# Editing an antibody Fv against a DUF4275 family protein

The target was a DUF4275 family protein from an unclassified Exiguobacterium.

Target sequence: MEQLIRQLTFKRVGVTLVESGGRLLRERWRNTFLDEGRQVRPFLWEQLLESDVKGTKADDAFNRAKTWKCYLFFESSTDIAILDFSQSKLVKRSDFVVWESEYADLYIVDEHMTWTYVVPHEQEYGPYFIKRIKGEPK

Starting Fv, with each chain numbered sequentially: VH: QVQLQQSGGGLVQPGGSMKIFCAASGFTFKFADMDWVRQSPEKGLEWVAEIQNKINDYETYYAESVKGRFTITRDDSKSRMSLQMNSLRAEDTGIYYCSGEVGDVVYWGQGTTVTVSS VL: DIQLTQTPLSLPVSLGDQASISCRSSQSRLIIILIKFLHWYLQKPGQSPKLLIYKASNRASGVPDRFSGSGSGTDFTLKISSVEAEDLGVYFCSQHLGPITFGGGTKLEIK

Every structure and binding outcome here is a computed prediction, with no experimental measurement behind it.

## Design 1: light Leu30 to Ile and Phe37 to Leu

With isoleucine in place of light Leu30 and leucine in place of light Phe37, the predicted verdict was strongly destabilizing relative to the start. Both positions sat in CDR-L1, where Phe37 had rested against target Glu2 and Ile5 and Leu30 had made no consistent contact. The edited Fv could not be placed reliably on the target. Losing the ring was a plausible cause, though neither edit was tested alone. The start remained the running best.

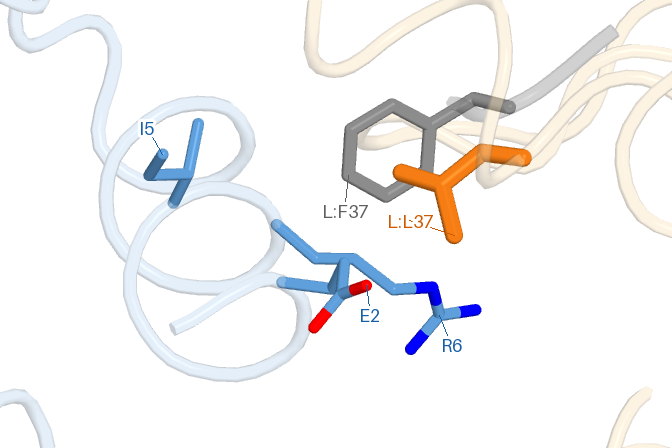
Leucine in place of light Phe37 with target Glu2, Ile5 and Arg6, showing the old side chain in gray, the new one in orange and target residues in blue. In every panel, a dashed line is a polar contact in that particular model; the text goes by what most predictions agree on, which may be fewer bonds.

## Design 2: heavy Ile55 to His

Histidine in place of heavy Ile55 basically left predicted binding where it was. In CDR-H2, isoleucine had touched Val97 and Trp99 in a target loop, while histidine kept only Trp99. New contacts from light Phe37 to target Arg6 and from light Leu97 to target Ile5 may have offset that loss. The edit was not kept.

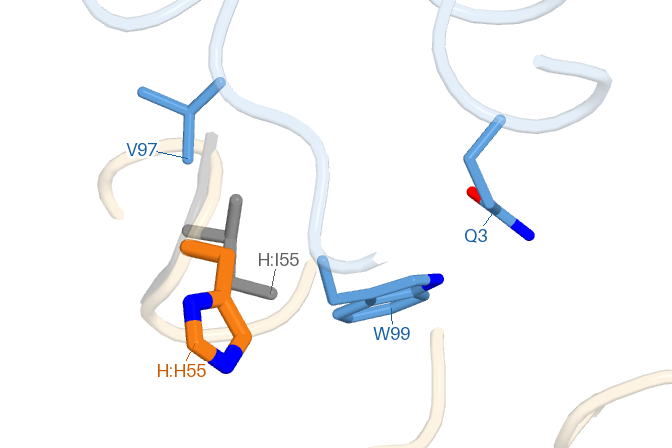
Histidine in place of heavy Ile55, with target Gln3, Val97 and Trp99.

## Design 3: light Phe37 to Asp

When aspartate in place of light Phe37 was modeled, the complex was destabilized. No dependable binding arrangement emerged, so the new contacts were unknown. The edit replaced a ring lying against target Glu2 and Ile5 with a short acid, which probably repelled the glutamate and offered little to the nonpolar isoleucine. Phe37 stayed.

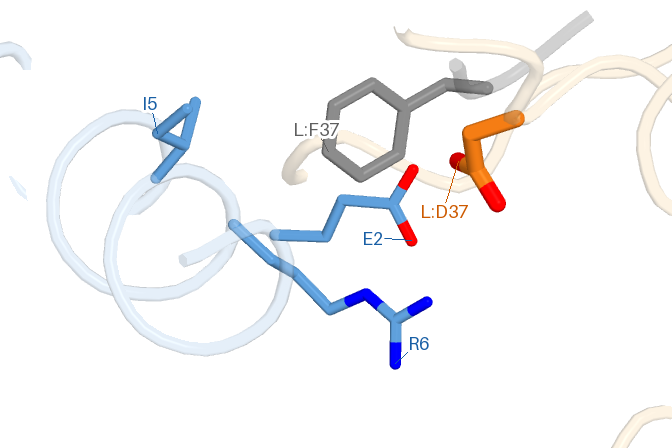
Aspartate in place of light Phe37, with target Glu2, Ile5 and Arg6.

## Design 4: light Pro99 to Phe

The edit was phenylalanine in place of light Pro99, and the computed verdict was strongly destabilizing. This CDR-L3 proline had nestled against target Phe10, and without it the Fv's position became uncertain. Proline is compact and restricts the backbone, so the large ring may have crowded the site or changed the loop's shape. The edit was dropped.

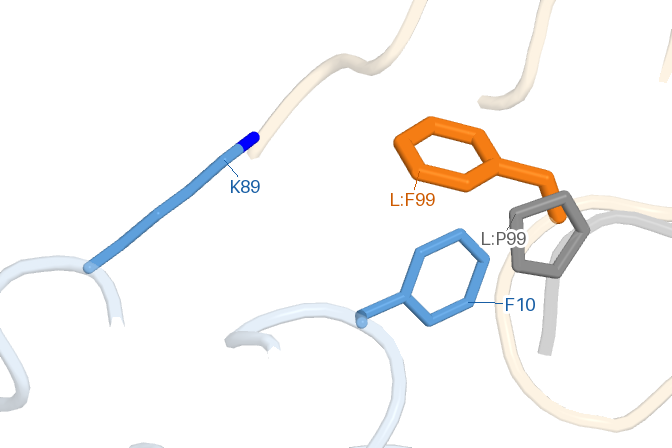
Phenylalanine in place of light Pro99, with target Phe10 and Lys89.

## Design 5: heavy Asp57 to Glu

Glutamate in place of heavy Asp57 pushed predicted binding essentially nowhere. The longer CDR-H2 side chain preserved the salt bridge to target Lys92 and also touched target Ser94. Either acid seemed able to reach the lysine, and the added contact brought no clear benefit. The start was still the running best.

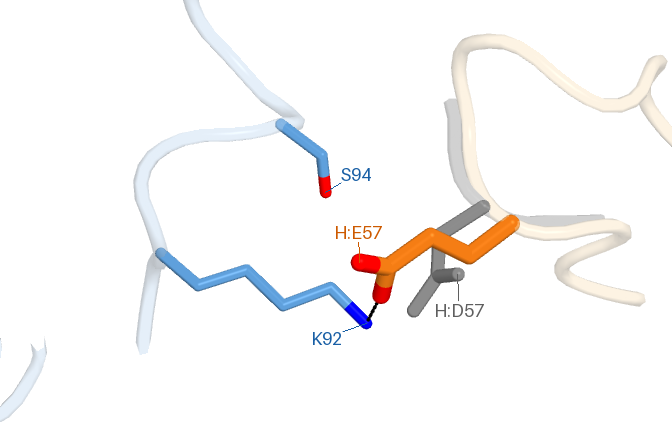
Glutamate in place of heavy Asp57, with target Lys92 and Ser94.

## Design 6: heavy Asp57 to Gln and light Gly98 to Gln

When glutamine was modeled in place of both heavy Asp57 and light Gly98, the complex was greatly destabilized. Asp57 had paired with target Lys92, while Gly98 in CDR-L3 had only grazed target Arg6, Thr9 and Phe10. The new model was too uncertain to read contacts from. Lost charge, added bulk beside the target helix, or both could have been responsible. Neither edit was kept.

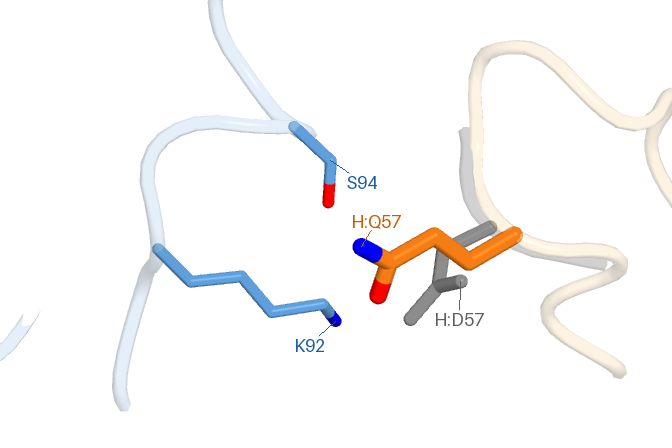
Glutamine in place of heavy Asp57, with target Lys92 and Ser94.

## Design 7: heavy Phe31 to Lys

For lysine in place of heavy Phe31, the predicted verdict was stabilizing. Both side chains reached from CDR-H1 to target Trp99. Lysine can lay its carbon chain along an indole ring and bring a positive charge near the ring's face, which may have helped.

Nearby, heavy Asn53 gained contact with target Trp99, as did heavy Ile55 with target Val98. Heavy Asn56 took over hydrogen bonding to target Gln7 from heavy Gln52 and Tyr61. This design became the running best.

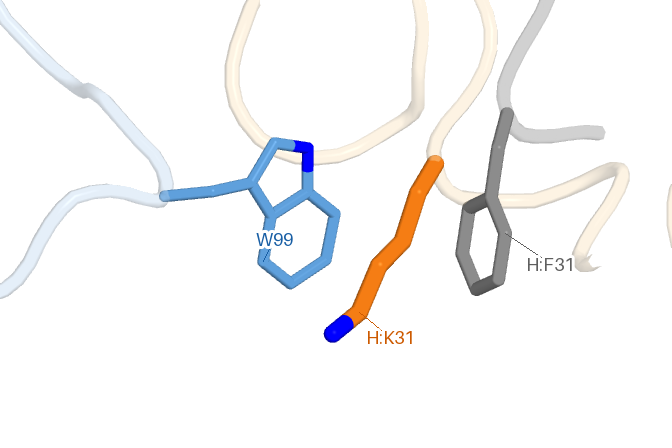
Lysine in place of heavy Phe31, with target Trp99.

## Design 8: heavy Glu59 to Met

Methionine in place of heavy Glu59 pushed predicted binding sharply downward. The CDR-H2 glutamate had formed a salt bridge with target Lys92, despite lying near the like-charged target Asp95. Methionine merely brushed target Gln7, and the Fv shifted, separating heavy Lys31 and Asn53 from target Trp99 and heavy Glu50 from target Phe10. The acid apparently helped hold the binder in position, and it stayed.

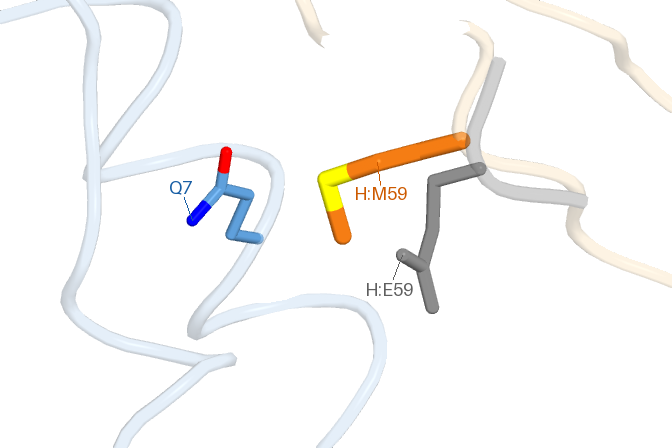
Methionine in place of heavy Glu59, with target Gln7 and the old binder superimposed on the new pose.

## Design 9: heavy Glu101 to Leu

When leucine in place of heavy Glu101 was modeled, the complex was stabilized. The CDR-H3 glutamate had found no lasting partner, whereas leucine settled against target Arg6. Heavy Asp33 and Glu50 had paired with that arginine from the start, so nonpolar cover was perhaps more useful than another acid. Leu101 joined heavy Lys31 in the running best.

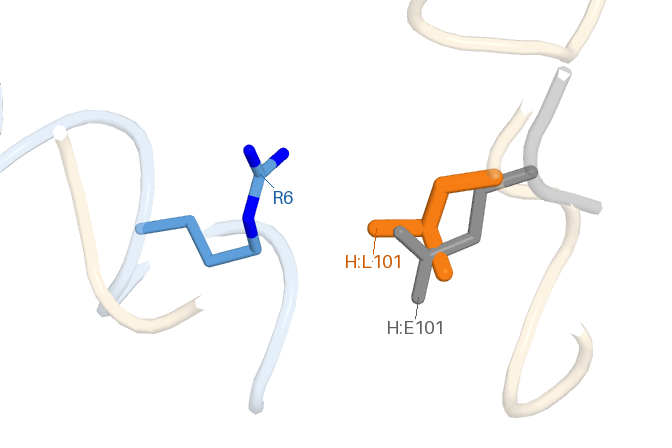
Leucine in place of heavy Glu101, with target Arg6.

## Design 10: light Lys55 to His

The edit was histidine in place of light Lys55, and the computed verdict was roughly neutral. This CDR-L2 position lost its salt bridge to target Glu2 and found no replacement. Other contacts rearranged, perhaps in compensation: light Leu30 reached target Ile5 and Val15, for example, while light Phe37 left target Ile5 and Arg6. The running best kept Lys55.

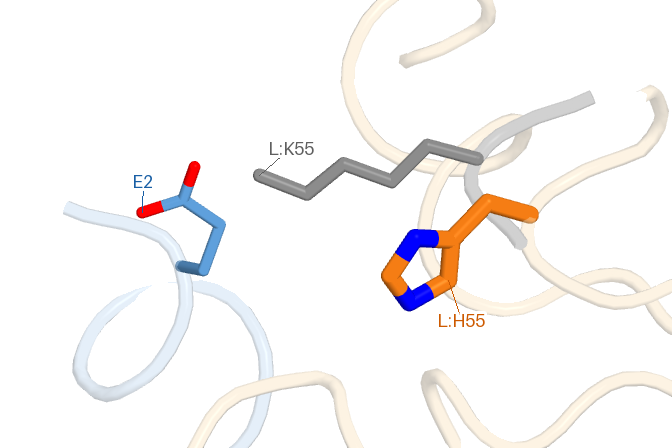
Histidine in place of light Lys55, with target Glu2.

## Design 11: heavy Asn56 to Thr

Basically, threonine in place of heavy Asn56 pushed predicted binding downward. Both CDR-H2 residues lay against target Gln7, so the contacts did not explain the decline. Threonine branches close to the backbone and may have suited the loop less well. The edit was dropped.

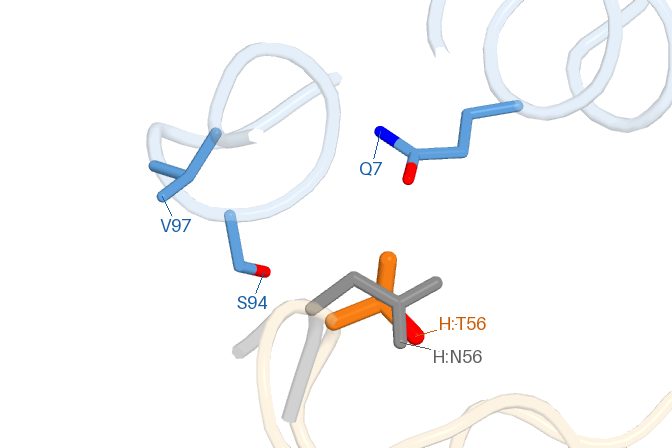
Threonine in place of heavy Asn56, with target Gln7, Ser94 and Val97.

## Design 12: heavy Glu59 to Tyr

When tyrosine in place of heavy Glu59 was modeled, the complex was greatly destabilized. In the running best, glutamate formed salt bridges to target Lys11 and Lys92. Tyrosine traded these for hydrogen bonds to the backbone and side chain of target Ser94. Other contacts vanished too, including that of heavy Leu101 with target Arg6. Together with the methionine result, this suggested that negative charge mattered here. Glu59 stayed.

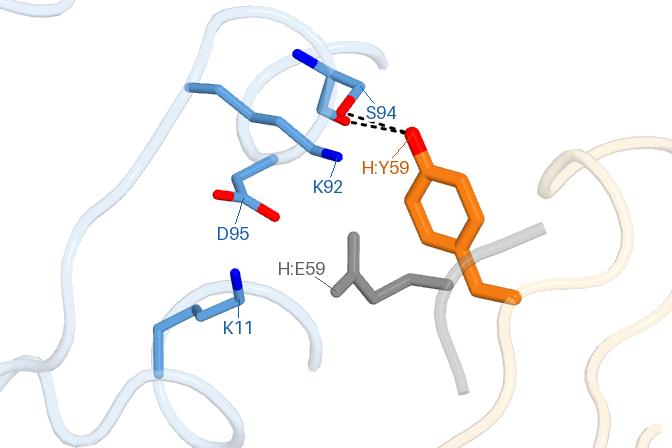
Tyrosine in place of heavy Glu59, with target Lys11, Lys92, Ser94 and Asp95.

## Design 13: heavy Asp57 to Leu and light Leu97 to Glu

With leucine in place of heavy Asp57 and glutamate in place of light Leu97, the predicted verdict was destabilizing. Heavy Leu57 still touched target Ser94 but lost the salt bridge to target Lys92. In CDR-L3, Glu97 kept leucine's contact with target Thr9, added a hydrogen bond to it and reached target Ile5. The cost could have come from the lost charge pair or from putting an acid against nonpolar surface. Both edits were discarded.

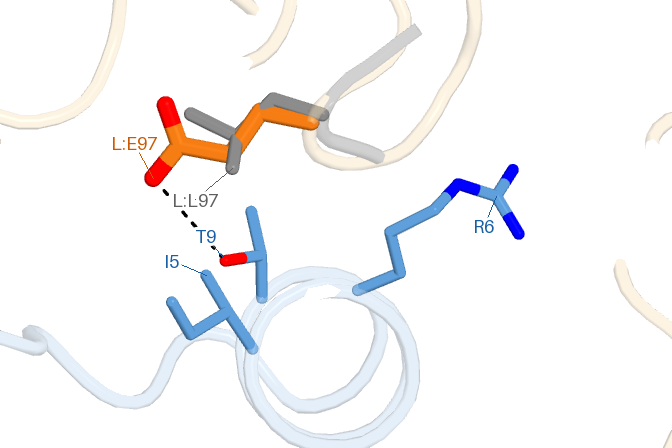
Glutamate in place of light Leu97, with target Ile5, Arg6 and Thr9.

## Design 14: heavy Asn53 to Ser and light His96 to Asn

Serine in place of heavy Asn53, together with asparagine in place of light His96, pushed predicted binding upward. Each preserved its predecessor's contacts: Ser53 in CDR-H2 touched and hydrogen bonded to target Trp99, and the backbone of Asn96 in CDR-L3 hydrogen bonded to target Arg6.

The backbone of heavy Lys31 gained a hydrogen bond to target Trp99, while heavy Asn56 lost its packing against target Gln7. The smaller serine may have let the tryptophan settle, but neither edit could be credited alone. Both entered the running best.

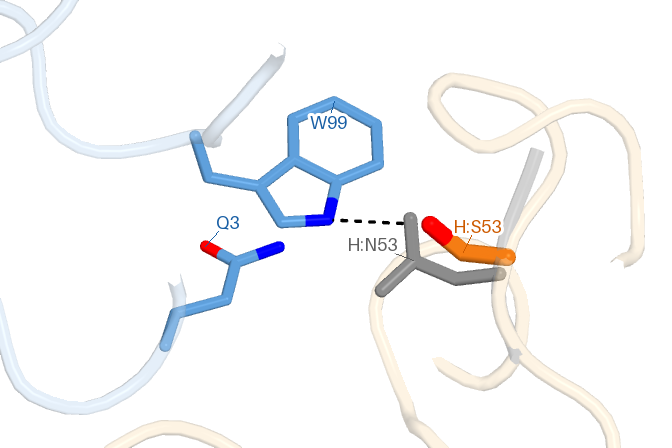
Serine in place of heavy Asn53, with target Gln3 and Trp99.

## Design 15: heavy Ser53 to Asn and light Lys36 to Phe

When asparagine in place of heavy Ser53 and phenylalanine in place of light Lys36 were modeled, the complex was destabilized. Asn53 kept serine's contacts with target Trp99, but the backbone hydrogen bond from heavy Lys31 disappeared. In CDR-L1, Phe36 still touched target Leu17 but gave up lysine's packing and salt bridge with target Glu2. Either loss could have mattered, and the running best stood.

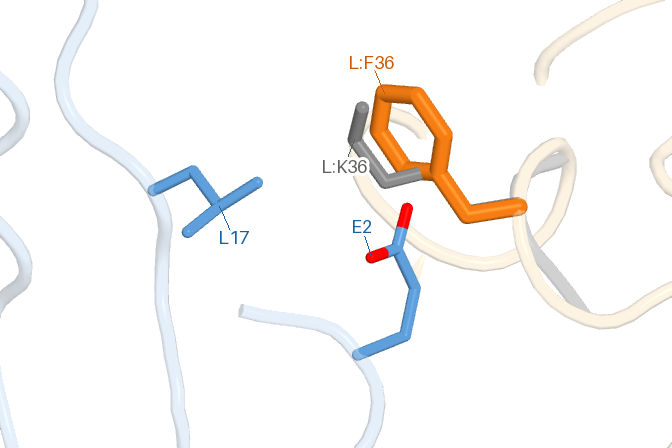
Phenylalanine in place of light Lys36, with target Glu2 and Leu17.

## Design 16: light Leu97 to Phe

For phenylalanine in place of light Leu97, the computed verdict was destabilizing. The ring kept leucine's contact with target Thr9 and added target Ile5, so the contacts alone did not account for the result. A larger, stiffer side chain may have fitted awkwardly against the helix. Leu97 stayed.

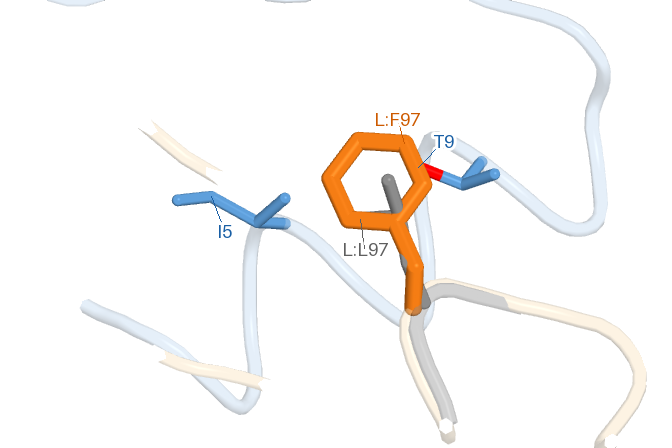
Phenylalanine in place of light Leu97, with target Ile5 and Thr9.

## The resulting Fv

Design 14 was the overall best, with a confidently modeled interface and far better predicted binding than the start. It carried lysine in place of heavy Phe31, serine in place of heavy Asn53, leucine in place of heavy Glu101 and asparagine in place of light His96.

Final sequence: VH: QVQLQQSGGGLVQPGGSMKIFCAASGFTFKKADMDWVRQSPEKGLEWVAEIQSKINDYETYYAESVKGRFTITRDDSKSRMSLQMNSLRAEDTGIYYCSGLVGDVVYWGQGTTVTVSS VL: DIQLTQTPLSLPVSLGDQASISCRSSQSRLIIILIKFLHWYLQKPGQSPKLLIYKASNRASGVPDRFSGSGSGTDFTLKISSVEAEDLGVYFCSQNLGPITFGGGTKLEIK

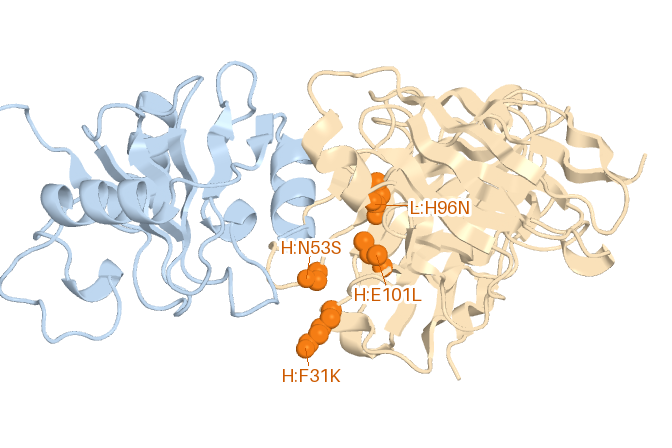
The whole final complex, with the target in pale blue, the binder in pale orange and side chains that differ from the start as orange spheres.

## What this target wanted from a binder

Along the target's N-terminal helix, the predictions favored surrounding Arg6 with acids at heavy 33 and 50, leucine at heavy 101 and a backbone hydrogen bond from light 96. Target Phe10 sat among heavy Trp47, heavy Tyr61 and the compact light Pro99. Light Phe37 covered target Glu2 and Ile5, light Lys36 and Lys55 paired with that glutamate, and light Leu97 met target Thr9.

Around target Trp99, the favored combination was lysine at heavy 31 and serine at heavy 53, although serine arrived only alongside light Asn96. Heavy 56 did better as asparagine than threonine, and heavy 59 appeared to need an acid for target Lys11 and Lys92. Histidine at heavy 55 or light 55 and glutamate at heavy 57 were tolerated without gain.

The predictions argued against neutral residues at heavy 59, an acid at light 37 and phenylalanine at light 97 or 99. Removing the charge at heavy 57 or light 36 also looked risky, though only paired edits tested it. Overall, they favored preserving the charge pairs and snug fits over simply adding bulk or contacts.